# Fitting an antibody to a bacterial UPF0033 protein

A lysine sits in a loop of the target, a bacterial UPF0033 domain-containing protein. The starting antibody Fv meets it with its light chain, while the heavy chain lies against the neighboring helices.

Target: MIKIDCLGYSCPIPVIKLKQKHSLIMEGEEILLVTDHNLAVENIEYYCNLNKFKCSSEEVIDGVWEITISK

Starting design: VH: EVQLVQSGAEVKKPGSSVKVSCKASGGSLSLKASSWVRQAPGQGLEWMGAIILALGFINYAQKFQGRVTITADESTSTAYMELSSLRSEDTAVYYCARTPFDEDQTAYWGQGTLVTVSS VL: NFMLTQPHSVSESPGKTVTISCTRSSGDIKDHYVQWYQQRPGSAPTTVIYEDSKRPSGVPDRFSGSIDSSSNSASLTISGLKTEDEADYYCQSSDVFTPLGIFGGGTKLTVL

The predicted pose of the binder on its target:
Amino acid sequence: MIKIDCLGYSCPIPVIKLKQKHSLIMEGEEILLVTDHNLAVENIEYYCNLNKFKCSSEEVIDGVWEITISK
Amino acid sequence: EVQLVQSGAEVKKPGSSVKVSCKASGGSLSLKASSWVRQAPGQGLEWMGAIILALGFINYAQKFQGRVTITADESTSTAYMELSSLRSEDTAVYYCARTPFDEDQTAYWGQGTLVTVSS
Amino acid sequence: NFMLTQPHSVSESPGKTVTISCTRSSGDIKDHYVQWYQQRPGSAPTTVIYEDSKRPSGVPDRFSGSIDSSSNSASLTISGLKTEDEADYYCQSSDVFTPLGIFGGGTKLTVL
Repeated sequence: MIKIDCLGYSCPIPVIKLKQKHSLIMEGEEILLVTDHNLAVENIEYYCNLNKFKCSSEEVIDGVWEITISK
Repeated sequence: EVQLVQSGAEVKKPGSSVKVSCKASGGSLSLKASSWVRQAPGQGLEWMGAIILALGFINYAQKFQGRVTITADESTSTAYMELSSLRSEDTAVYYCARTPFDEDQTAYWGQGTLVTVSS
Repeated sequence: NFMLTQPHSVSESPGKTVTISCTRSSGDIKDHYVQWYQQRPGSAPTTVIYEDSKRPSGVPDRFSGSIDSSSNSASLTISGLKTEDEADYYCQSSDVFTPLGIFGGGTKLTVL
């Protein structure tokens, strides 16, 4: 599992960081992405839908989301 | 219903540039993706490139890299494609296609813009 | 990069069923969505299938899409064929860096 820490980054930076790991996801790696921007959650879900990736998100504390991404 | 309206036909000389516009009508719509596709006379559809503003992605087909520029203006719901260093083989109908920010993710197509490149 | 290969033409009689294939040259076809577009002469393309097998509103249920992982191909099937179905049909899919995709060469459907 690879962790991507996106705390403090605004859109589109979280999805850009996720895209940098795209080939690893295709190879079966699981990604945990952490963001404090709710719009980033929506954009990552859209990116996952475009690529047939599994995507689940959880607000783990107020204003902080963890997003699990896998093929 | 969403309609995509493209700018009118153009006649261009070799070596010049063309900029085609594509406006979504029927209200303000968020763009997920705007793709550009051309079709030379009697030929199939050829993808040129796309922009996905929400993701910060712009990608061009290798054949057009360095000659094509795709941009979008969300405030006017308008996408643009500019092709430079025109040649006679660039004579084609140029289409825009868009996926609106709705759940269907189906592509909508503009009516096409004929660009004729002749001496 | 990858290519999508379609037959150049197919033909069939009204009321019959036709299947148009779309074979992906590299990468797994199942890993990316396939769209199908219909283009009548002199008109812009329209979407008949998106996300492998879904129909947009207004597209008849006699249009269906499918994926065959073993042949690395997608198929458009049109049953109850009507003369109005005579058109060019294009498949489209994507790559890791081209999420909006690459088109097949197109298939001319003739309804005789």

Residues are numbered sequentially along each chain, not by an antibody scheme. Every structure and outcome here is a computed prediction rather than a laboratory measurement. Each mutant is compared with the working design, the best so far.

## Around the loop lysine

Q: Does heavy-chain F101Y + light-chain K30G improve complementarity with the target?

A: Yes, predicted binding improves, and both edits join the working design. Heavy-chain Tyr101 in CDR-H3 grazes target Glu42, where phenylalanine had no steady contact. Light-chain Gly30 in CDR-L1 keeps the backbone hydrogen bond to target Lys52, which needs no side chain. Heavy-chain Gln105 loses its hydrogen bond to target Asn49, so the contacts do not readily explain the gain.

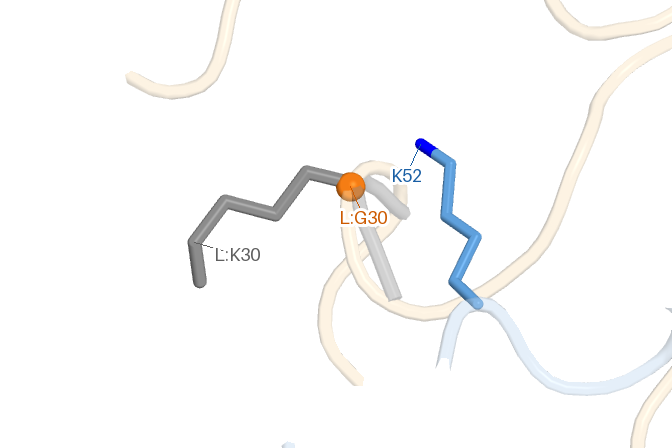
Light-chain K30G beside target Lys52, with the old side chain gray, the new orange and the target blue. Here and below, any dashes link polar atoms that lie close in one sampled model; the text counts only contacts that most of the models share.

Q: Is light-chain D31L neutral for binding?

A: No, it is predicted to be highly detrimental. This CDR-L1 aspartate rests against target Met26 and forms a salt bridge with target Lys71. Leucine cannot pair with that charge, which may be why the mutant has no reliable pose.

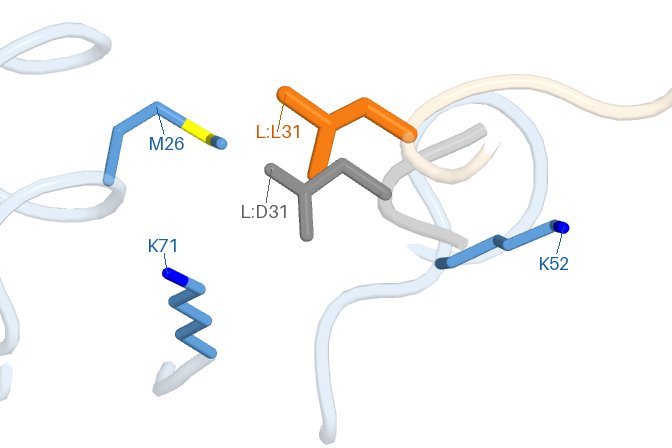
Light-chain D31L with target Met26, Lys52 and Lys71.

Q: Is light-chain D52W an improvement over the working design?

A: No, it is a large predicted step backward, leaving the antibody's placement uncertain. Light-chain Asp52 in CDR-L2 forms a salt bridge with target Lys52, which bulky, uncharged tryptophan cannot reproduce.

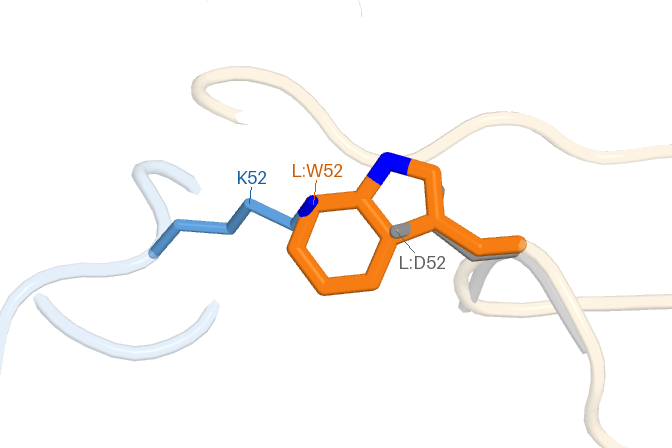
Light-chain D52W, overlaid on the earlier pose, with target Lys52.

## The helical face and the adjoining loop

Q: Should I prioritize heavy-chain K32D + Q105S?

A: No, predicted binding falls sharply. Heavy-chain Lys32 in CDR-H1 and Gln105 in CDR-H3 both brush target Tyr46, and the glutamine also skims target Asn49. The mutant has no dependable pose, and this pair alone cannot apportion blame.

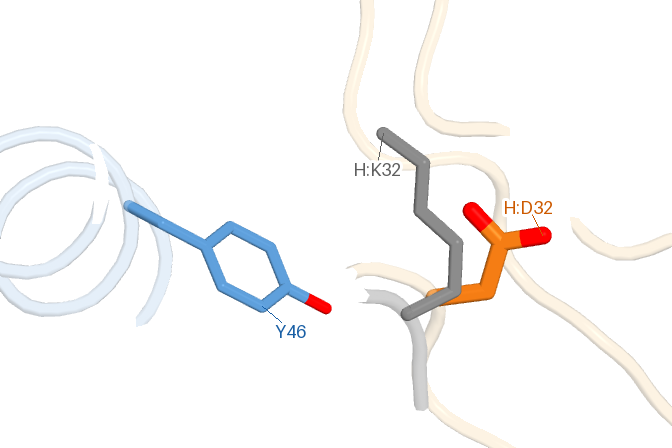
Heavy-chain K32D, overlaid on the earlier pose, with target Tyr46.

Q: Heavy-chain L31Y + light-chain D52R makes a better binder: agree or disagree?

A: Disagree; it is expected to bind far worse and cannot be placed confidently. Heavy-chain Leu31 has no steady contact to lose. The light-chain arginine puts a positive charge where aspartate paired with target Lys52, making repulsion a plausible cause.

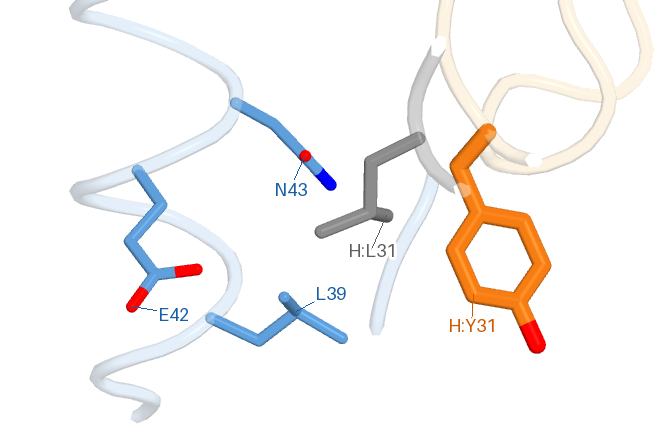
Heavy-chain L31Y, overlaid on the earlier pose, with target Leu39, Glu42 and Asn43.

Q: What does heavy-chain L55M + light-chain G30D do to the interaction?

A: It loosens the modelled interaction. Heavy-chain Leu55 in CDR-H2 nestles among target Val15, Asn43, Tyr46 and Tyr47, and methionine loses the asparagine contact. Light-chain Asp30 preserves the backbone bond to target Lys52, while light-chain His32 gains contact with target Asn51.

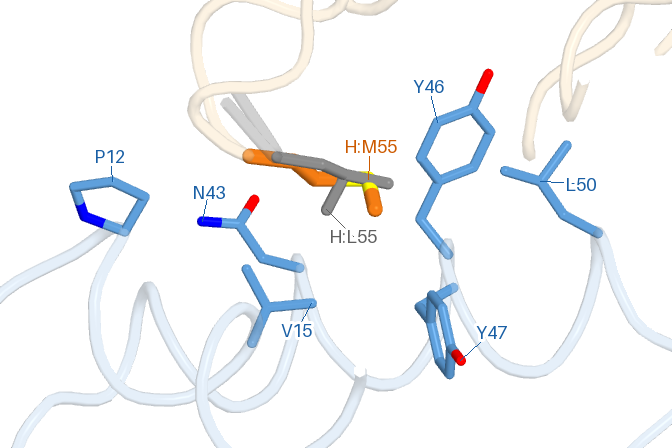
Heavy-chain L55M amid target Val15, Asn43, Tyr46 and Tyr47.

Q: Does heavy-chain A54N + heavy-chain Y101V + light-chain D52W improve the fit?

A: No, predicted binding worsens greatly, and no trustworthy pose emerges. Beforehand, heavy-chain Ala54 only skims target Pro12 and Asn43, as heavy-chain Tyr101 does target Glu42. The tryptophan, which removes the partner of target Lys52 and is damaging alone, could account for the result.

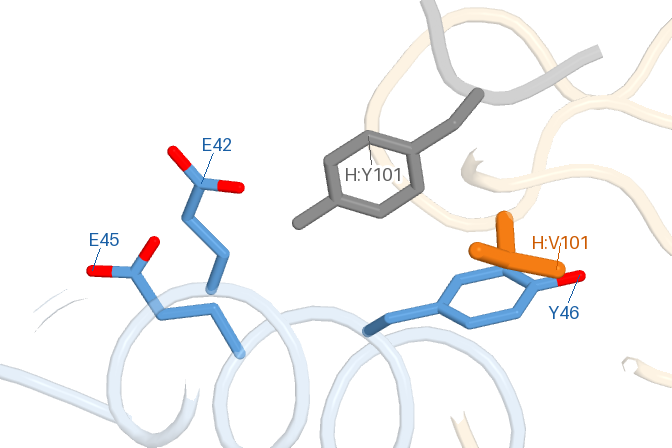
Heavy-chain Y101V, overlaid on the earlier pose, with target Glu42, Glu45 and Tyr46.

## CDR-H2 against the helices

Q: Is heavy-chain L55M neutral by itself?

A: No, it is predicted to be detrimental. Methionine keeps target Val15 and Tyr47 but trades target Asn43 and Tyr46 for Leu50. Heavy-chain Phe57 also leaves target Tyr47, although light-chain His32 again reaches target Asn51. Branched leucine probably fits this largely hydrophobic patch better than flexible methionine.

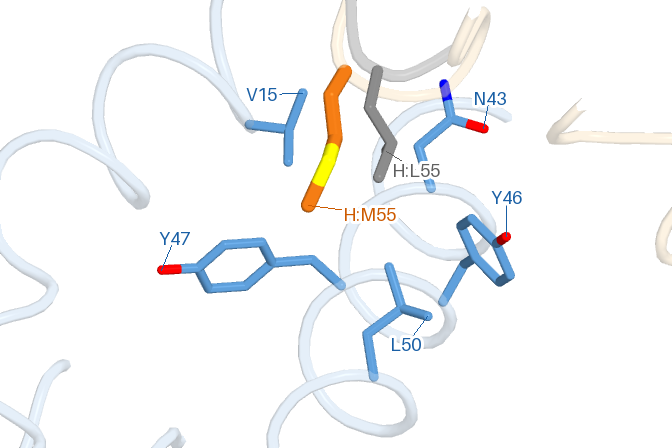
Heavy-chain L55M with target Val15, Asn43, Tyr46, Tyr47 and Leu50.

Q: Is heavy-chain F57I an improvement over the working design?

A: Yes, it is a predicted improvement and is carried forward. Phenylalanine lies against target Lys19 and Tyr47, whereas isoleucine just grazes the lysine. However, heavy-chain Leu55 gains a backbone hydrogen bond to that lysine, perhaps because the smaller neighbor makes room.

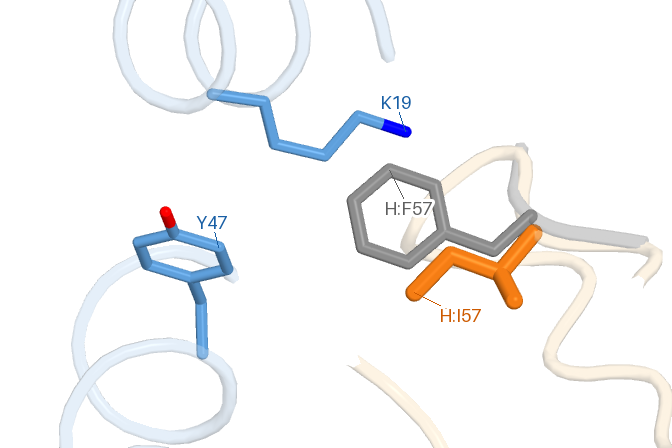
Heavy-chain F57I with target Lys19 and Tyr47.

Q: Should I prioritize heavy-chain I52R + light-chain G30S?

A: No, computed binding falls steeply, and the pose becomes uncertain. Heavy-chain Ile52 presses against target Tyr46, a role that long, charged arginine may fill poorly. Serine could in principle keep glycine's backbone bond to target Lys52, but neither edit is isolated.

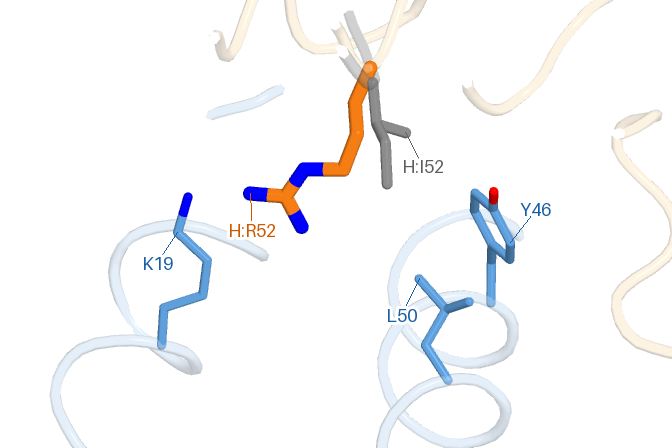
Heavy-chain I52R, overlaid on the earlier pose, with target Lys19, Tyr46 and Leu50.

## Target Tyr46 and the light-chain flank

Q: Heavy-chain K32D alone makes a better binder: agree or disagree?

A: Disagree; it is predicted to bind far worse, with no convincing pose. In the working design, heavy-chain Lys32 lies against target Tyr46. Aspartate probably puts a negative charge where it is poorly accommodated, beside the aromatic ring.

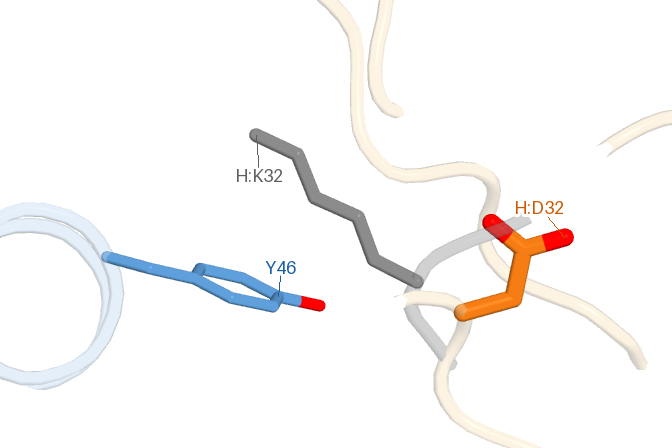
Heavy-chain K32D with target Tyr46.

Q: What does heavy-chain K32D + heavy-chain A54D + light-chain D52S do to the interaction?

A: It greatly loosens the predicted interaction, leaving no reliable placement. Besides repeating the harmful aspartate near target Tyr46, it adds charge where alanine brushed target Pro12 and Asn43, and removes the salt bridge to target Lys52. Their separate costs here are unknown.

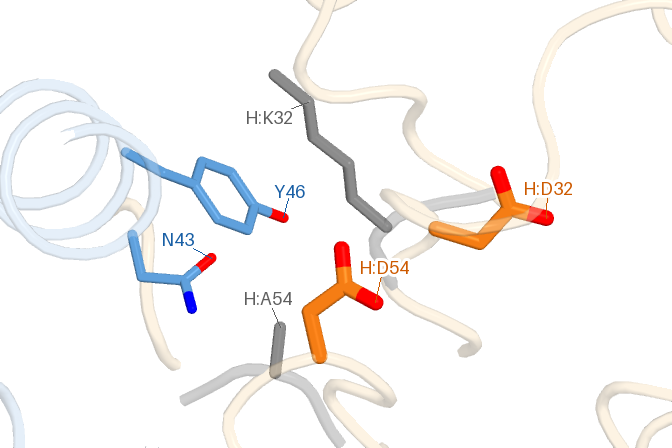
Heavy-chain A54D + K32D, overlaid on the earlier pose, with target Asn43 and Tyr46.

Q: Does heavy-chain I52M + light-chain F97H improve complementarity?

A: No, modelled binding is much worse. Methionine contacts target Leu50 instead of Tyr46, and histidine in CDR-L3 gives up phenylalanine's packing against target Lys19. Either loss could matter.

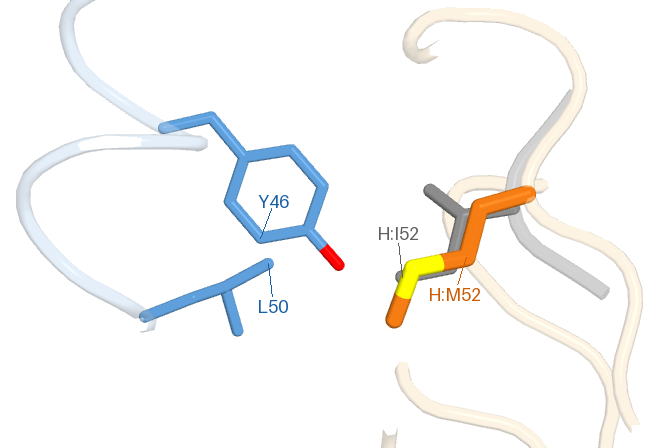
Heavy-chain I52M with target Tyr46 and Leu50.

Q: Is heavy-chain Q105S + light-chain D52V a neutral change?

A: No, it is predicted to be very detrimental, and its pose is unresolved. The glutamine only grazes target Tyr46 and Asn49, so the likelier cause is valine's inability to form the salt bridge with target Lys52.

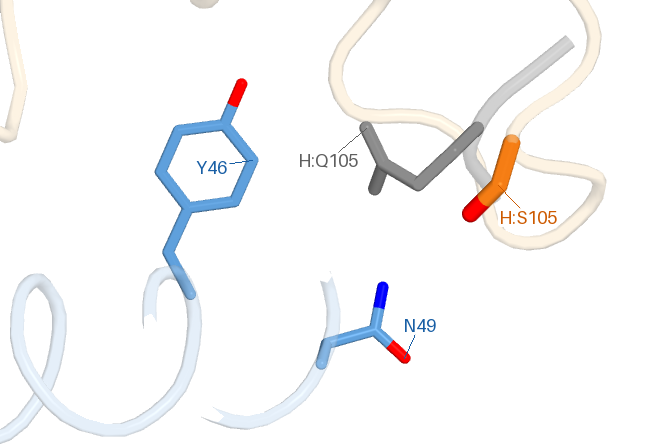
Heavy-chain Q105S with target Tyr46 and Asn49.

## CDR-H1 and CDR-H3 along the helix

Q: Is heavy-chain S30R + K32S + D102P an improvement?

A: Yes, predicted binding improves, and this becomes the working design. Heavy-chain Arg30 forms a salt bridge with target Glu42, where serine had no steady contact. Heavy-chain Ser32 touches target Tyr46 more lightly than lysine did, yet heavy-chain Leu31 now packs against that tyrosine and heavy-chain Ala33 makes a backbone hydrogen bond to it. Heavy-chain Tyr101 also gains packing against target Asn49.

Heavy-chain position 102 has no steady target contact before or after. Small serine may let CDR-H1 settle closer, and proline may stiffen CDR-H3, but no single edit can be credited.

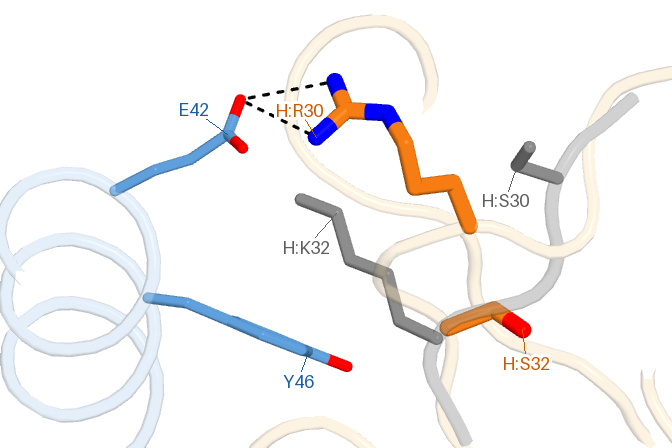
Heavy-chain S30R + K32S with target Glu42 and Tyr46.

Q: Should I prioritize heavy-chain R30S?

A: There is no particular reason to; predicted binding is about unchanged, so arginine stays. Serine loses the salt bridge to target Glu42 at little apparent cost. The preceding gain therefore probably comes from heavy-chain K32S, D102P or both.

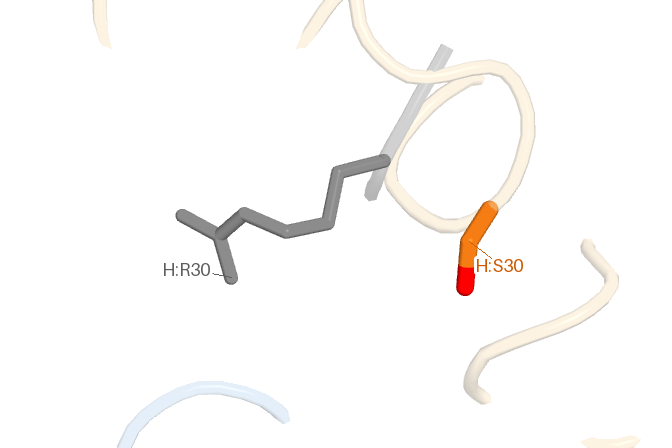
Heavy-chain R30S, with the old binder overlaid on the new pose and no target residue close enough to draw.

Q: Heavy-chain S32D + light-chain D52S makes a better binder: agree or disagree?

A: Disagree; it is expected to bind far worse. Light-chain Ser52 lets go of target Lys52. Heavy-chain Asp32 still brushes target Tyr46, but heavy-chain Ala33 loses its hydrogen bond there. Heavy-chain Leu55 and Tyr101 also lose target Tyr47 and Asn49, respectively, suggesting a widespread disturbance.

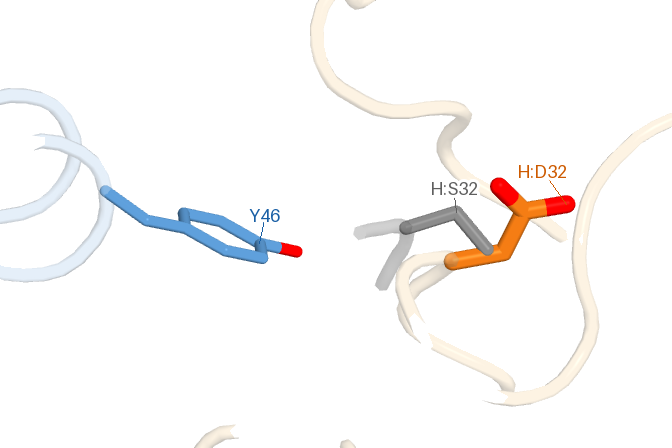
Heavy-chain S32D with target Tyr46.

Q: What does heavy-chain S32M + heavy-chain Y101F + light-chain V96L do to the interaction?

A: It loosens the predicted interaction severely. Methionine packs more fully than serine against target Tyr46, while heavy-chain Leu31 loses that contact. Phenylalanine keeps target Tyr46 and Asn49 and adds Glu45, and the light-chain leucine meets target His22 instead of Met26. Crowding is possible, but the contacts do not clearly explain so large a drop.

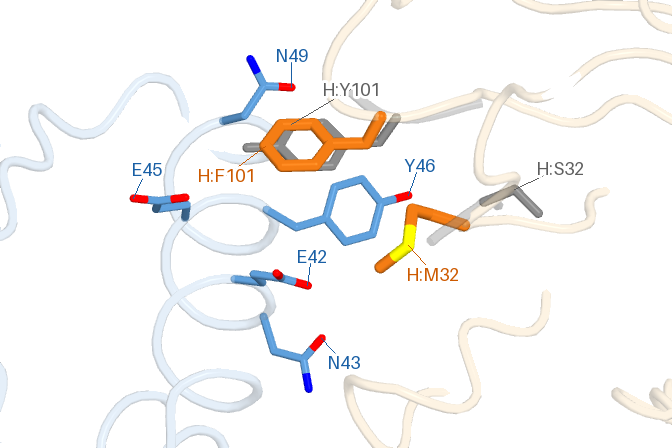
Heavy-chain Y101F + S32M with target Glu42, Glu45, Tyr46 and Asn49.

## The whole interface

The best design carries heavy-chain S30R + K32S + F57I + F101Y + D102P and light-chain K30G. It is predicted to bind far better than the start, with moderate confidence in its interface.

Final design: VH: EVQLVQSGAEVKKPGSSVKVSCKASGGSLRLSASSWVRQAPGQGLEWMGAIILALGIINYAQKFQGRVTITADESTSTAYMELSSLRSEDTAVYYCARTPYPEDQTAYWGQGTLVTVSS VL: NFMLTQPHSVSESPGKTVTISCTRSSGDIGDHYVQWYQQRPGSAPTTVIYEDSKRPSGVPDRFSGSIDSSSNSASLTISGLKTEDEADYYCQSSDVFTPLGIFGGGTKLTVL

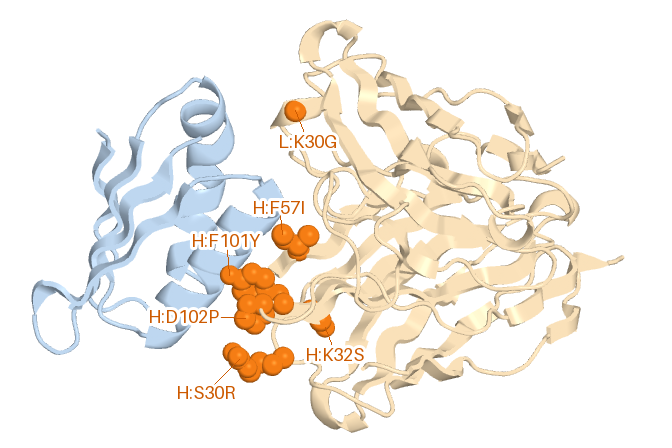
The final complex, with the target pale blue, the binder pale orange and side chains that differ from the start as orange spheres.

On the light chain, the predictions favor acidic partners for the target's loop lysines: Asp31 for target Lys71 and Asp52 for target Lys52. Every mutant replacing either fares far worse. Light-chain Tyr33 and the Gly30 backbone also hold target Lys52, while light-chain Val96 meets target Met26.

On the heavy chain, they favor branched hydrophobic side chains: Leu31 and Ile52 against target Tyr46, and Leu55 across target Val15, Asn43, Tyr46 and Tyr47. The preferred heavy chain also has isoleucine at 57, small serine at 32 and tyrosine at 101, while its Arg30 salt bridge appears optional. The predictions argue against aspartate at heavy-chain 32, methionine at heavy-chain 55, and giving up either light-chain salt bridge.